Scientist: The target is acylphosphatase from Pygmaiobacter massiliensis: MRKIERRELILEGSVQGVGLRWFAKTTAERIGLTGWVENQENGTVTIEVQGPCGQIDLFCEILQAGRAFISVEQMQQRKLPLEKETQFIIR

The starting nanobody, numbered sequentially along its chain, is: QVQLQESGGGLVQPGGSLRLSCAASGSISRLLYLGWYRQAPGKQRELVAAIIDGEELIYADSVKGRFTISRDNAKNTVYLQMNSLKPEDTAVYYCTAFEQEYDERYWGQGTQVTVSS

Here is the predicted structure of the unmutated complex.
Amino acid sequence: MRKIERRELILEGSVQGVGLRWFAKTTAERIGLTGWVENQENGTVTIEVQGPCGQIDLFCEILQAGRAFISVEQMQQRKLPLEKETQFIIR
Amino acid sequence: QVQLQESGGGLVQPGGSLRLSCAASGSISRLLYLGWYRQAPGKQRELVAAIIDGEELIYADSVKGRFTISRDNAKNTVYLQMNSLKPEDTAVYYCTAFEQEYDERYWGQGTQVTVSS
């Protein structure tokens, strides 16, 4: 059974100024997830992501694996209420 | 359900090459995610290379420029060409797939790669 969830992700590490927001947007769009990604003043990145829970797990795994210059050292997750949305955007 | 079977592992000297194959029991052309992970003793399983939605390639930094992921949809097979192998590449290598329709992840049983003098 596909279970639709919405999650807040808080990413710490080498996550700002390294292309992570674009990586997250592109990855979410290819998987088929909606939500948003935003840099925070404290140096972290916040993502809200919504879709089937297995696809969200895959999304998180891809981000944690990283790529050149992107290093996610910690990722905190919590569940959120669902929202109506059709896109994944950079904020 | 997709079943995955890896082959092509073995013992190789540093600087050598190996090509891993992963045969799938069904069509791979529609699978959202195809990839290779590896696990060395005492370490967590880590991404090596992946193909997302048949288009975007992802490589771990430690293998970029040395390893190439590819696929042959007609043979339902995913490959990992490993060149310039180093002792730190020693691990069990696992093939994986994600099927979007069922929201499910599948793994092969793994193939051992050992890089030693």
């Amino acid at each position: 059974m596909r279970k639709i969830e919405r999650r807040e992700l808080i990413l710490e590490g080498s996550v700002q100024g390294v292309g992570l927001r674009w990586f997250a947007k592109t990855t979410a769009e290819r998987i088929g997830l909606t939500g948003w990604v935003e840099n925070q003043e404290n140096g972290t990145v916040t993502i809200e992501v919504q879709g089937p829970c297995g696809q969200i797990d895959l999304f998180c795994e891809i981000l944690q694996a990283g790529r050149a210059f992107i290093s996610v050292e910690q990722m905190q997750q919590r569940k959120l209420p669902l929202e109506k949305e059709t896109q994944f955007i950079i904020r | 359900q997709v079943q995955l079977q890896e082959s092509g592992g073995g013992l190789v000297q540093p600087g050598g090459s190996l090509r891993l194959s992963c045969a799938a029991s069904g069509s791979i052309s529609r699978l959202l995610y195809l990839g290779w992970y590896r696990q060395a003793p005492g370490k967590q399983r880590e991404l090596v290379a992946a193909i997302i939605d048949g288009e975007e390639l992802i490589y771990a930094d430690s293998v970029k420029g040395r390893f190439t992921i590819s696929r042959d949809n007609a043979k339902n097979t995913v490959y990992l060409q490993m060149n310039s192998l180093k002792p730190e590449d020693t691990a069990v290598y696992y093939c994986t797939a994600f099927e979007q329709e069922y929201d499910e992840r599948y793994w092969g049983q793994g193939t051992q790669v050992t890089v030693s003098s």

Colleague: All structures and binding outcomes here are computed, and none is measured.

Scientist: The first variant combines Y33V, I52W, Q100D and E101S. In CDR1, binder Tyr33 rests on target Leu58 and Ile62; in CDR2, Ile52 meets target Arg30; in CDR3, Gln100 hydrogen-bonds to target Ile31's backbone and Glu101 grazes target Arg2. Would predicted binding be worse or better?

Colleague: Far worse, with no reliable pose. Valine may be too short to cover the hydrophobic pair, but any of the four substitutions could be responsible.

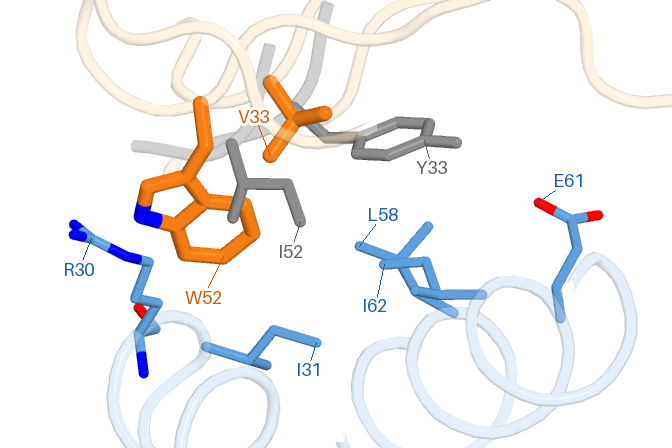
I52W and Y33V overlaid on the parent pose near target Arg30, Leu58 and Ile62, with old side chains gray, new ones orange and target residues blue. Throughout, dashed lines are the polar contacts of just the one model drawn; the text counts only contacts that most of the models share.

Scientist: Does Y33M with I52Y and Q100R, replacing three of those same residues, improve predicted binding?

Colleague: Yes, and this becomes the parent sequence. Met33 keeps target Leu58, while Tyr52 hydrogen-bonds to target Thr27 and lies against Arg30 and Ile62. Arg100 bonds to the target backbone at Arg30 and Ile31, and through its own backbone to Gln55. Arginine plausibly suits the exposed carbonyls at that helix end, though the credit is shared.

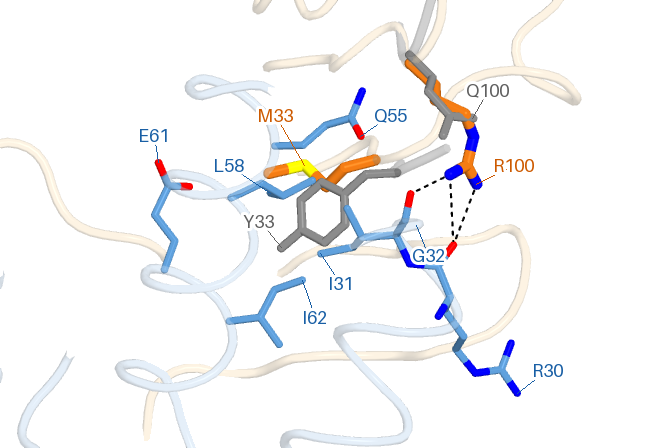
Q100R and Y33M near target Arg30, Ile31, Gln55 and Leu58.

Scientist: Next come I58F and D103A. Binder Ile58 in CDR2 touches target Ile62. Asp103 in CDR3 sits against target Arg2, Pro52 and Gly54, hydrogen-bonding to the Gly54 and Gln55 backbone. Which is predicted to bind more tightly, variant or parent?

Colleague: The parent. Phe58 meets target Ala65 instead, Ala103 retains only Arg2, and binder Arg100 loses two hydrogen bonds. Aspartate probably caps the start of a target helix, accepting bonds from backbone amides as alanine cannot.

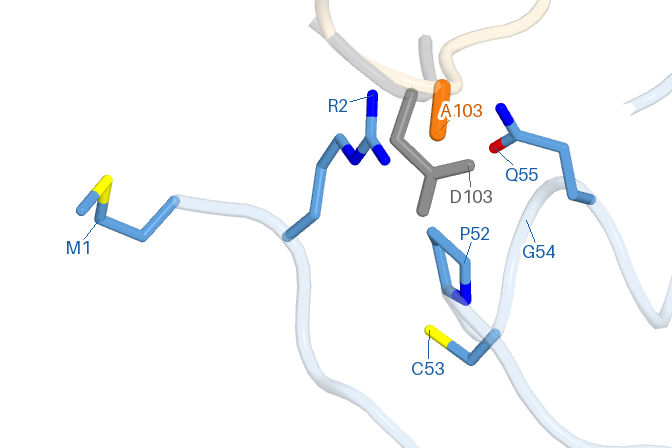
D103A beside target Arg2, Pro52, Gly54 and Gln55.

Scientist: Binder Asp53 in CDR2 forms a salt bridge with target Arg30, and Glu101's backbone bonds to target Arg2. Do D53Y and E101P affect binding?

Colleague: They seem to: predicted binding weakens greatly, and no pose is convincing. Tyrosine may crowd the target arginine, or proline may distort CDR3.

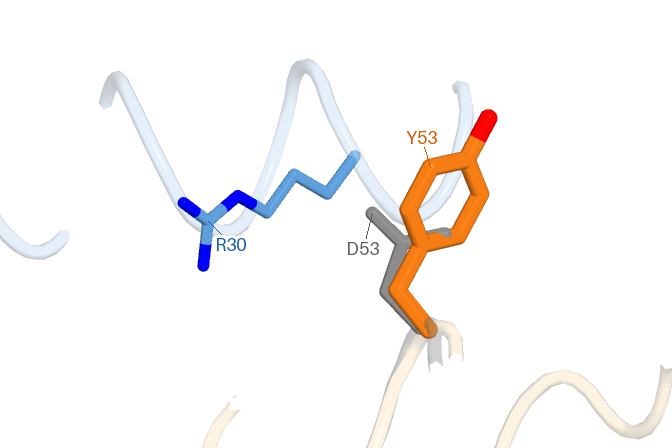
D53Y beside target Arg30.

Scientist: Binder Leu32 in CDR1 contacts target Ile31 and Leu58, and Phe98 in CDR3 covers target Gly54, Gln55 and Leu58. Would you expect L32W and F98H to destabilise the complex?

Colleague: Yes, likely severely; the prediction settles on no pose. Tryptophan may be too large, and histidine too polar for the surface phenylalanine covers.

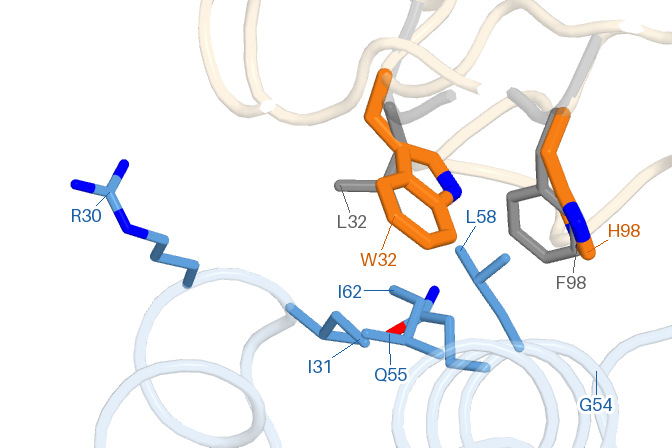
L32W and F98H overlaid on the parent pose near target Ile31, Gly54, Gln55 and Leu58.

Scientist: L32G, D53M and E55L replace that same leucine, the aspartate paired with target Arg30, and a CDR2 glutamate without a lasting contact. Is predicted binding up, down or flat?

Colleague: Sharply down, without a trustworthy pose. Losing a hydrophobic side chain and two acids near the target's arginine could each contribute.

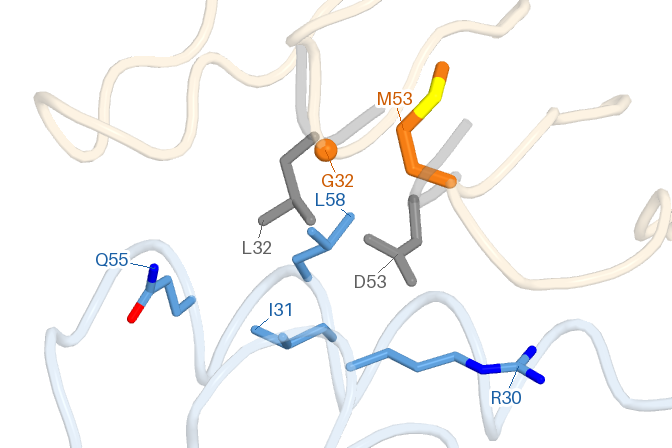
L32G and D53M near target Arg30, Ile31 and Leu58.

Scientist: Would E55D and I58L, changing that free glutamate and the isoleucine on target Ile62, make predicted binding worse or better?

Colleague: Better, so both enter the parent sequence. Binder Asp55 forms a salt bridge with target Arg30, and binder Leu58 keeps the Ile62 contact. The shorter acid may position its charge better, though the leucine could also help.

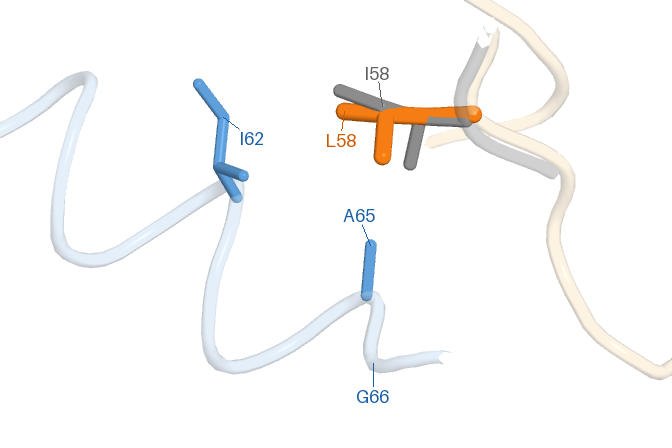
I58L beside target Ile62, Ala65 and Gly66.

Scientist: Binder Glu56 in CDR2 pairs with target Arg30 and Arg67, and Phe98 still covers target Gly54, Gln55 and Leu58. Do E56D and F98I improve predicted binding?

Colleague: No, it declines steeply, and the pose is uncertain. Isoleucine lacks the flat ring that probably fits over the target's glycine, though the shortened acid may matter too.

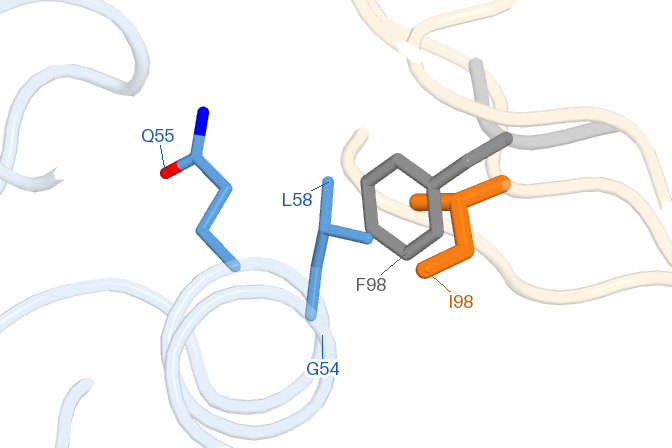
F98I beside target Gly54, Gln55 and Leu58.

Scientist: Now M33Y, Y52V, D53G and E56L. Binder Met33 touches target Leu58, Tyr52 contacts target Thr27, Arg30 and Ile62, and both acids pair with target Arg30, Glu56 also with Arg67. Is variant or parent predicted to bind more tightly?

Colleague: The variant, which becomes the parent sequence. Tyr33 regains target Ile62, Leu56 lies on target Thr26 and Arg30, and binder Leu58 reaches target Phe23. Val52 and Gly53 only brush the target. Nonpolar packing along this helix apparently outweighs the lost salt bridges, perhaps because binder Asp55 still answers Arg30's charge.

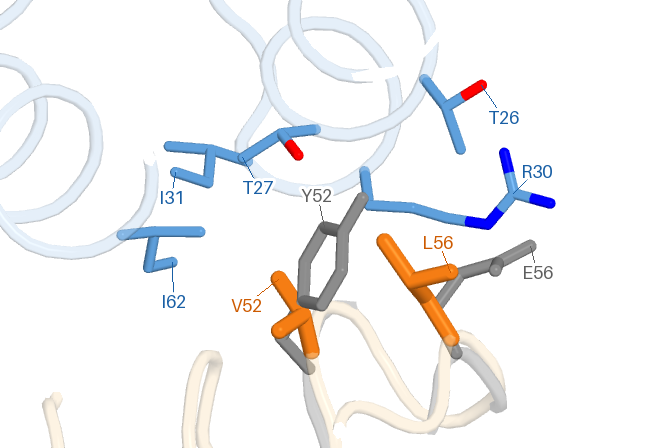
E56L and Y52V near target Thr26, Thr27, Arg30 and Ile62, with the old binder overlaid on the new pose.

Scientist: Binder Leu32 now touches target Ile31, Gln55 and Leu58, Tyr102 in CDR3 has no stable partner, and Asp103 caps the target helix. Do L32T, Y102M and D103Q affect binding?

Colleague: They seem to: predicted binding weakens. Thr32 keeps only target Ile31, and Met102 finds no partner. Gln103 preserves the hydrogen bonds but loses the packing on target Pro52 and Gly54, so a looser fit at either site may explain it.

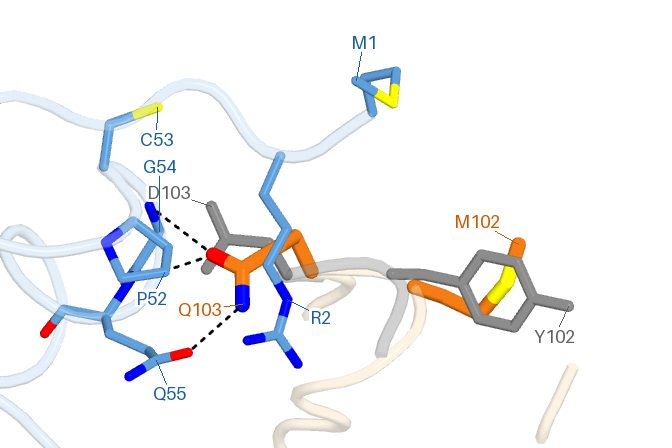
D103Q and Y102M near target Met1, Arg2, Pro52, Gly54 and Gln55.

Scientist: Would L32R and L58V destabilise the complex? The first replaces that same CDR1 leucine, the second the binder leucine spanning target Phe23 and Ile62.

Colleague: Yes, the predicted loss is large. Arg32 trades its packing for a hydrogen bond to target Arg30's backbone, and Val58 no longer reaches Phe23. Both sites probably need nonpolar side chains of sufficient size.

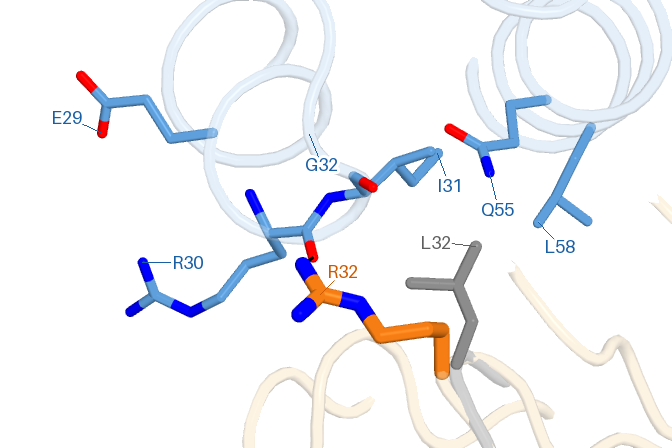
L32R near target Arg30, Ile31, Gln55 and Leu58.

Scientist: L32I changes the leucine on target Ile31, Gln55 and Leu58 again, and G54D replaces a CDR2 glycine with no persistent contact. Up, down or flat?

Colleague: Up in the prediction, and both join the parent sequence. Ile32 keeps target Ile31 and Gln55 but loses Leu58, Asp54 makes no steady contact, and binder Val52 settles against target Ile62. These contacts don't clearly explain the gain.

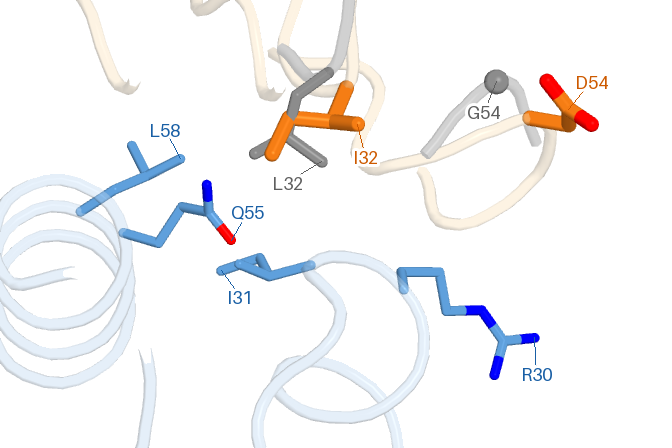
L32I and G54D near target Arg30, Ile31, Gln55 and Leu58.

Scientist: Binder Tyr33 lies on target Leu58 and Ile62, while Tyr102 grazes target Met1. Would Y33F and Y102G make predicted binding worse or better?

Colleague: Neither, so the parent sequence stays. Phe33 makes the same contacts, and Gly102 makes no lasting ones. The hydroxyl at binder position 33 and the ring at 102 both look dispensable.

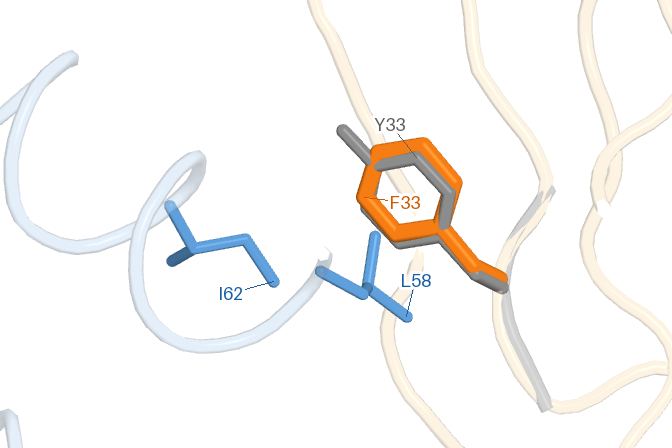
Y33F against target Leu58 and Ile62.

Scientist: Consider D55M, F98W, R100K and D103E. These replace the binder's salt bridge to target Arg30, its ring over target Gly54, its arginine bonded to target Arg30 and Ile31, and its helix cap. Does predicted binding improve?

Colleague: No, it declines greatly. Trp98 keeps the ring's contacts, but Met55 and Lys100 hardly reach the target. Glu103 gains a salt bridge with target Arg2 while giving up the Gly54 and Gln55 bonds. Preserving charge at binder positions 100 and 103 apparently does not preserve hydrogen-bond geometry.

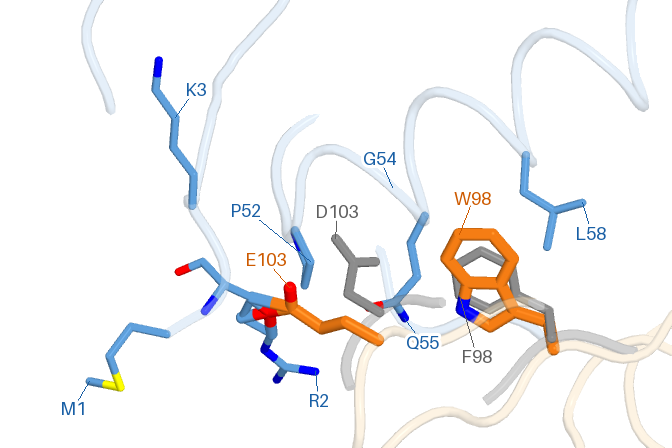
D103E and F98W near target Arg2, Gly54, Gln55 and Leu58.

Scientist: Binder Ile32 touches target Ile31 and Gln55, and Asp55 pairs with target Arg30. With I32G and D55E, is variant or parent predicted to bind more tightly?

Colleague: The parent, by far. Glu55 keeps the salt bridge, but Gly32 loses its contacts, and binder Asp103 drops a bond to target Gln55. The missing hydrophobic side chain is the likelier cause.

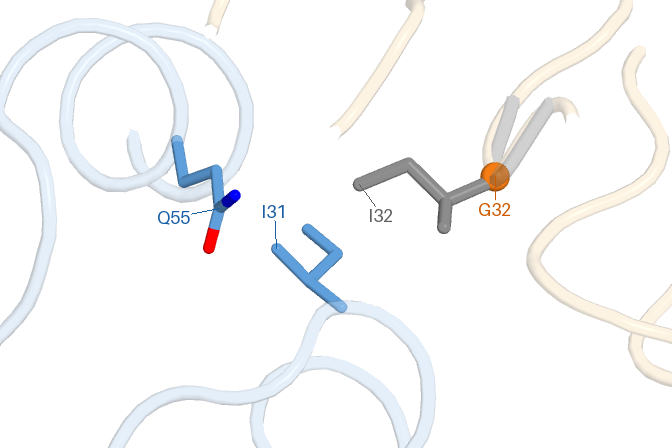
I32G beside target Ile31 and Gln55.

Scientist: Do Y33I, G53L and Y102N affect binding? Binder Tyr33 covers target Leu58 and Ile62, while Gly53 skims target Arg30 and Tyr102 skims target Met1.

Colleague: They seem to: predicted binding weakens drastically, with no dependable pose. This echoes earlier variants with a beta-branched residue at binder position 33 or a bulky one at 53, though neither change appears alone.

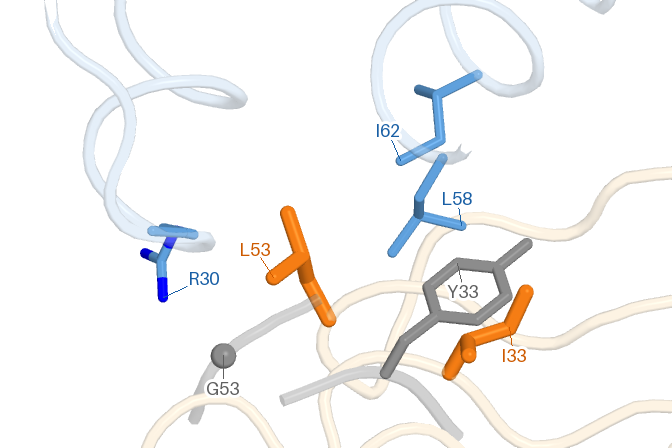
Y33I and G53L near target Arg30, Leu58 and Ile62.

Scientist: Which design is best overall?

Colleague: The parent sequence from the L32I and G54D variant, which has a confident modelled interface and is predicted to bind far better than the start: QVQLQESGGGLVQPGGSLRLSCAASGSISRLIYLGWYRQAPGKQRELVAAIVGDDLLLYADSVKGRFTISRDNAKNTVYLQMNSLKPEDTAVYYCTAFEREYDERYWGQGTQVTVSS

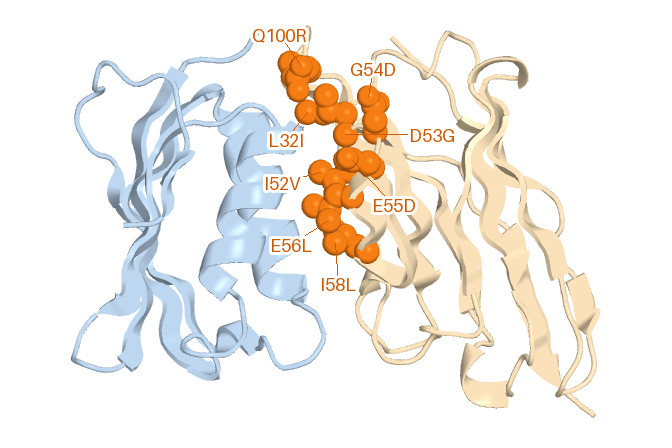
The final complex, with the target pale blue, the binder pale orange and side chains that differ from the start as orange spheres.

Scientist: What does this target want from a binder?

Colleague: The predictions favor nonpolar cover over its helices. On the binder, that means isoleucine or leucine at 32 against target Ile31, an aromatic at 33 on target Leu58 and Ile62 (methionine is tolerated), Phe98 over target Gly54, Leu56 along target Thr26 and Arg30, and Leu58 between target Phe23 and Ile62.

Around these, they favor precisely placed polar groups: binder Asp103 capping the helix at target Gly54 and Gln55, Arg100 bonding to the target's Arg30 and Ile31 backbone, and Asp55 paired with Arg30. Binder Tyr37 and Arg105, never varied, hold target Glu61.

They disfavor glycine, polar residues or tryptophan at binder position 32, beta-branching at 33, bulk at 53, and replacing Phe98, Arg100 or Asp103, even with similar residues. Because every variant combines substitutions, each of these preferences remains an inference.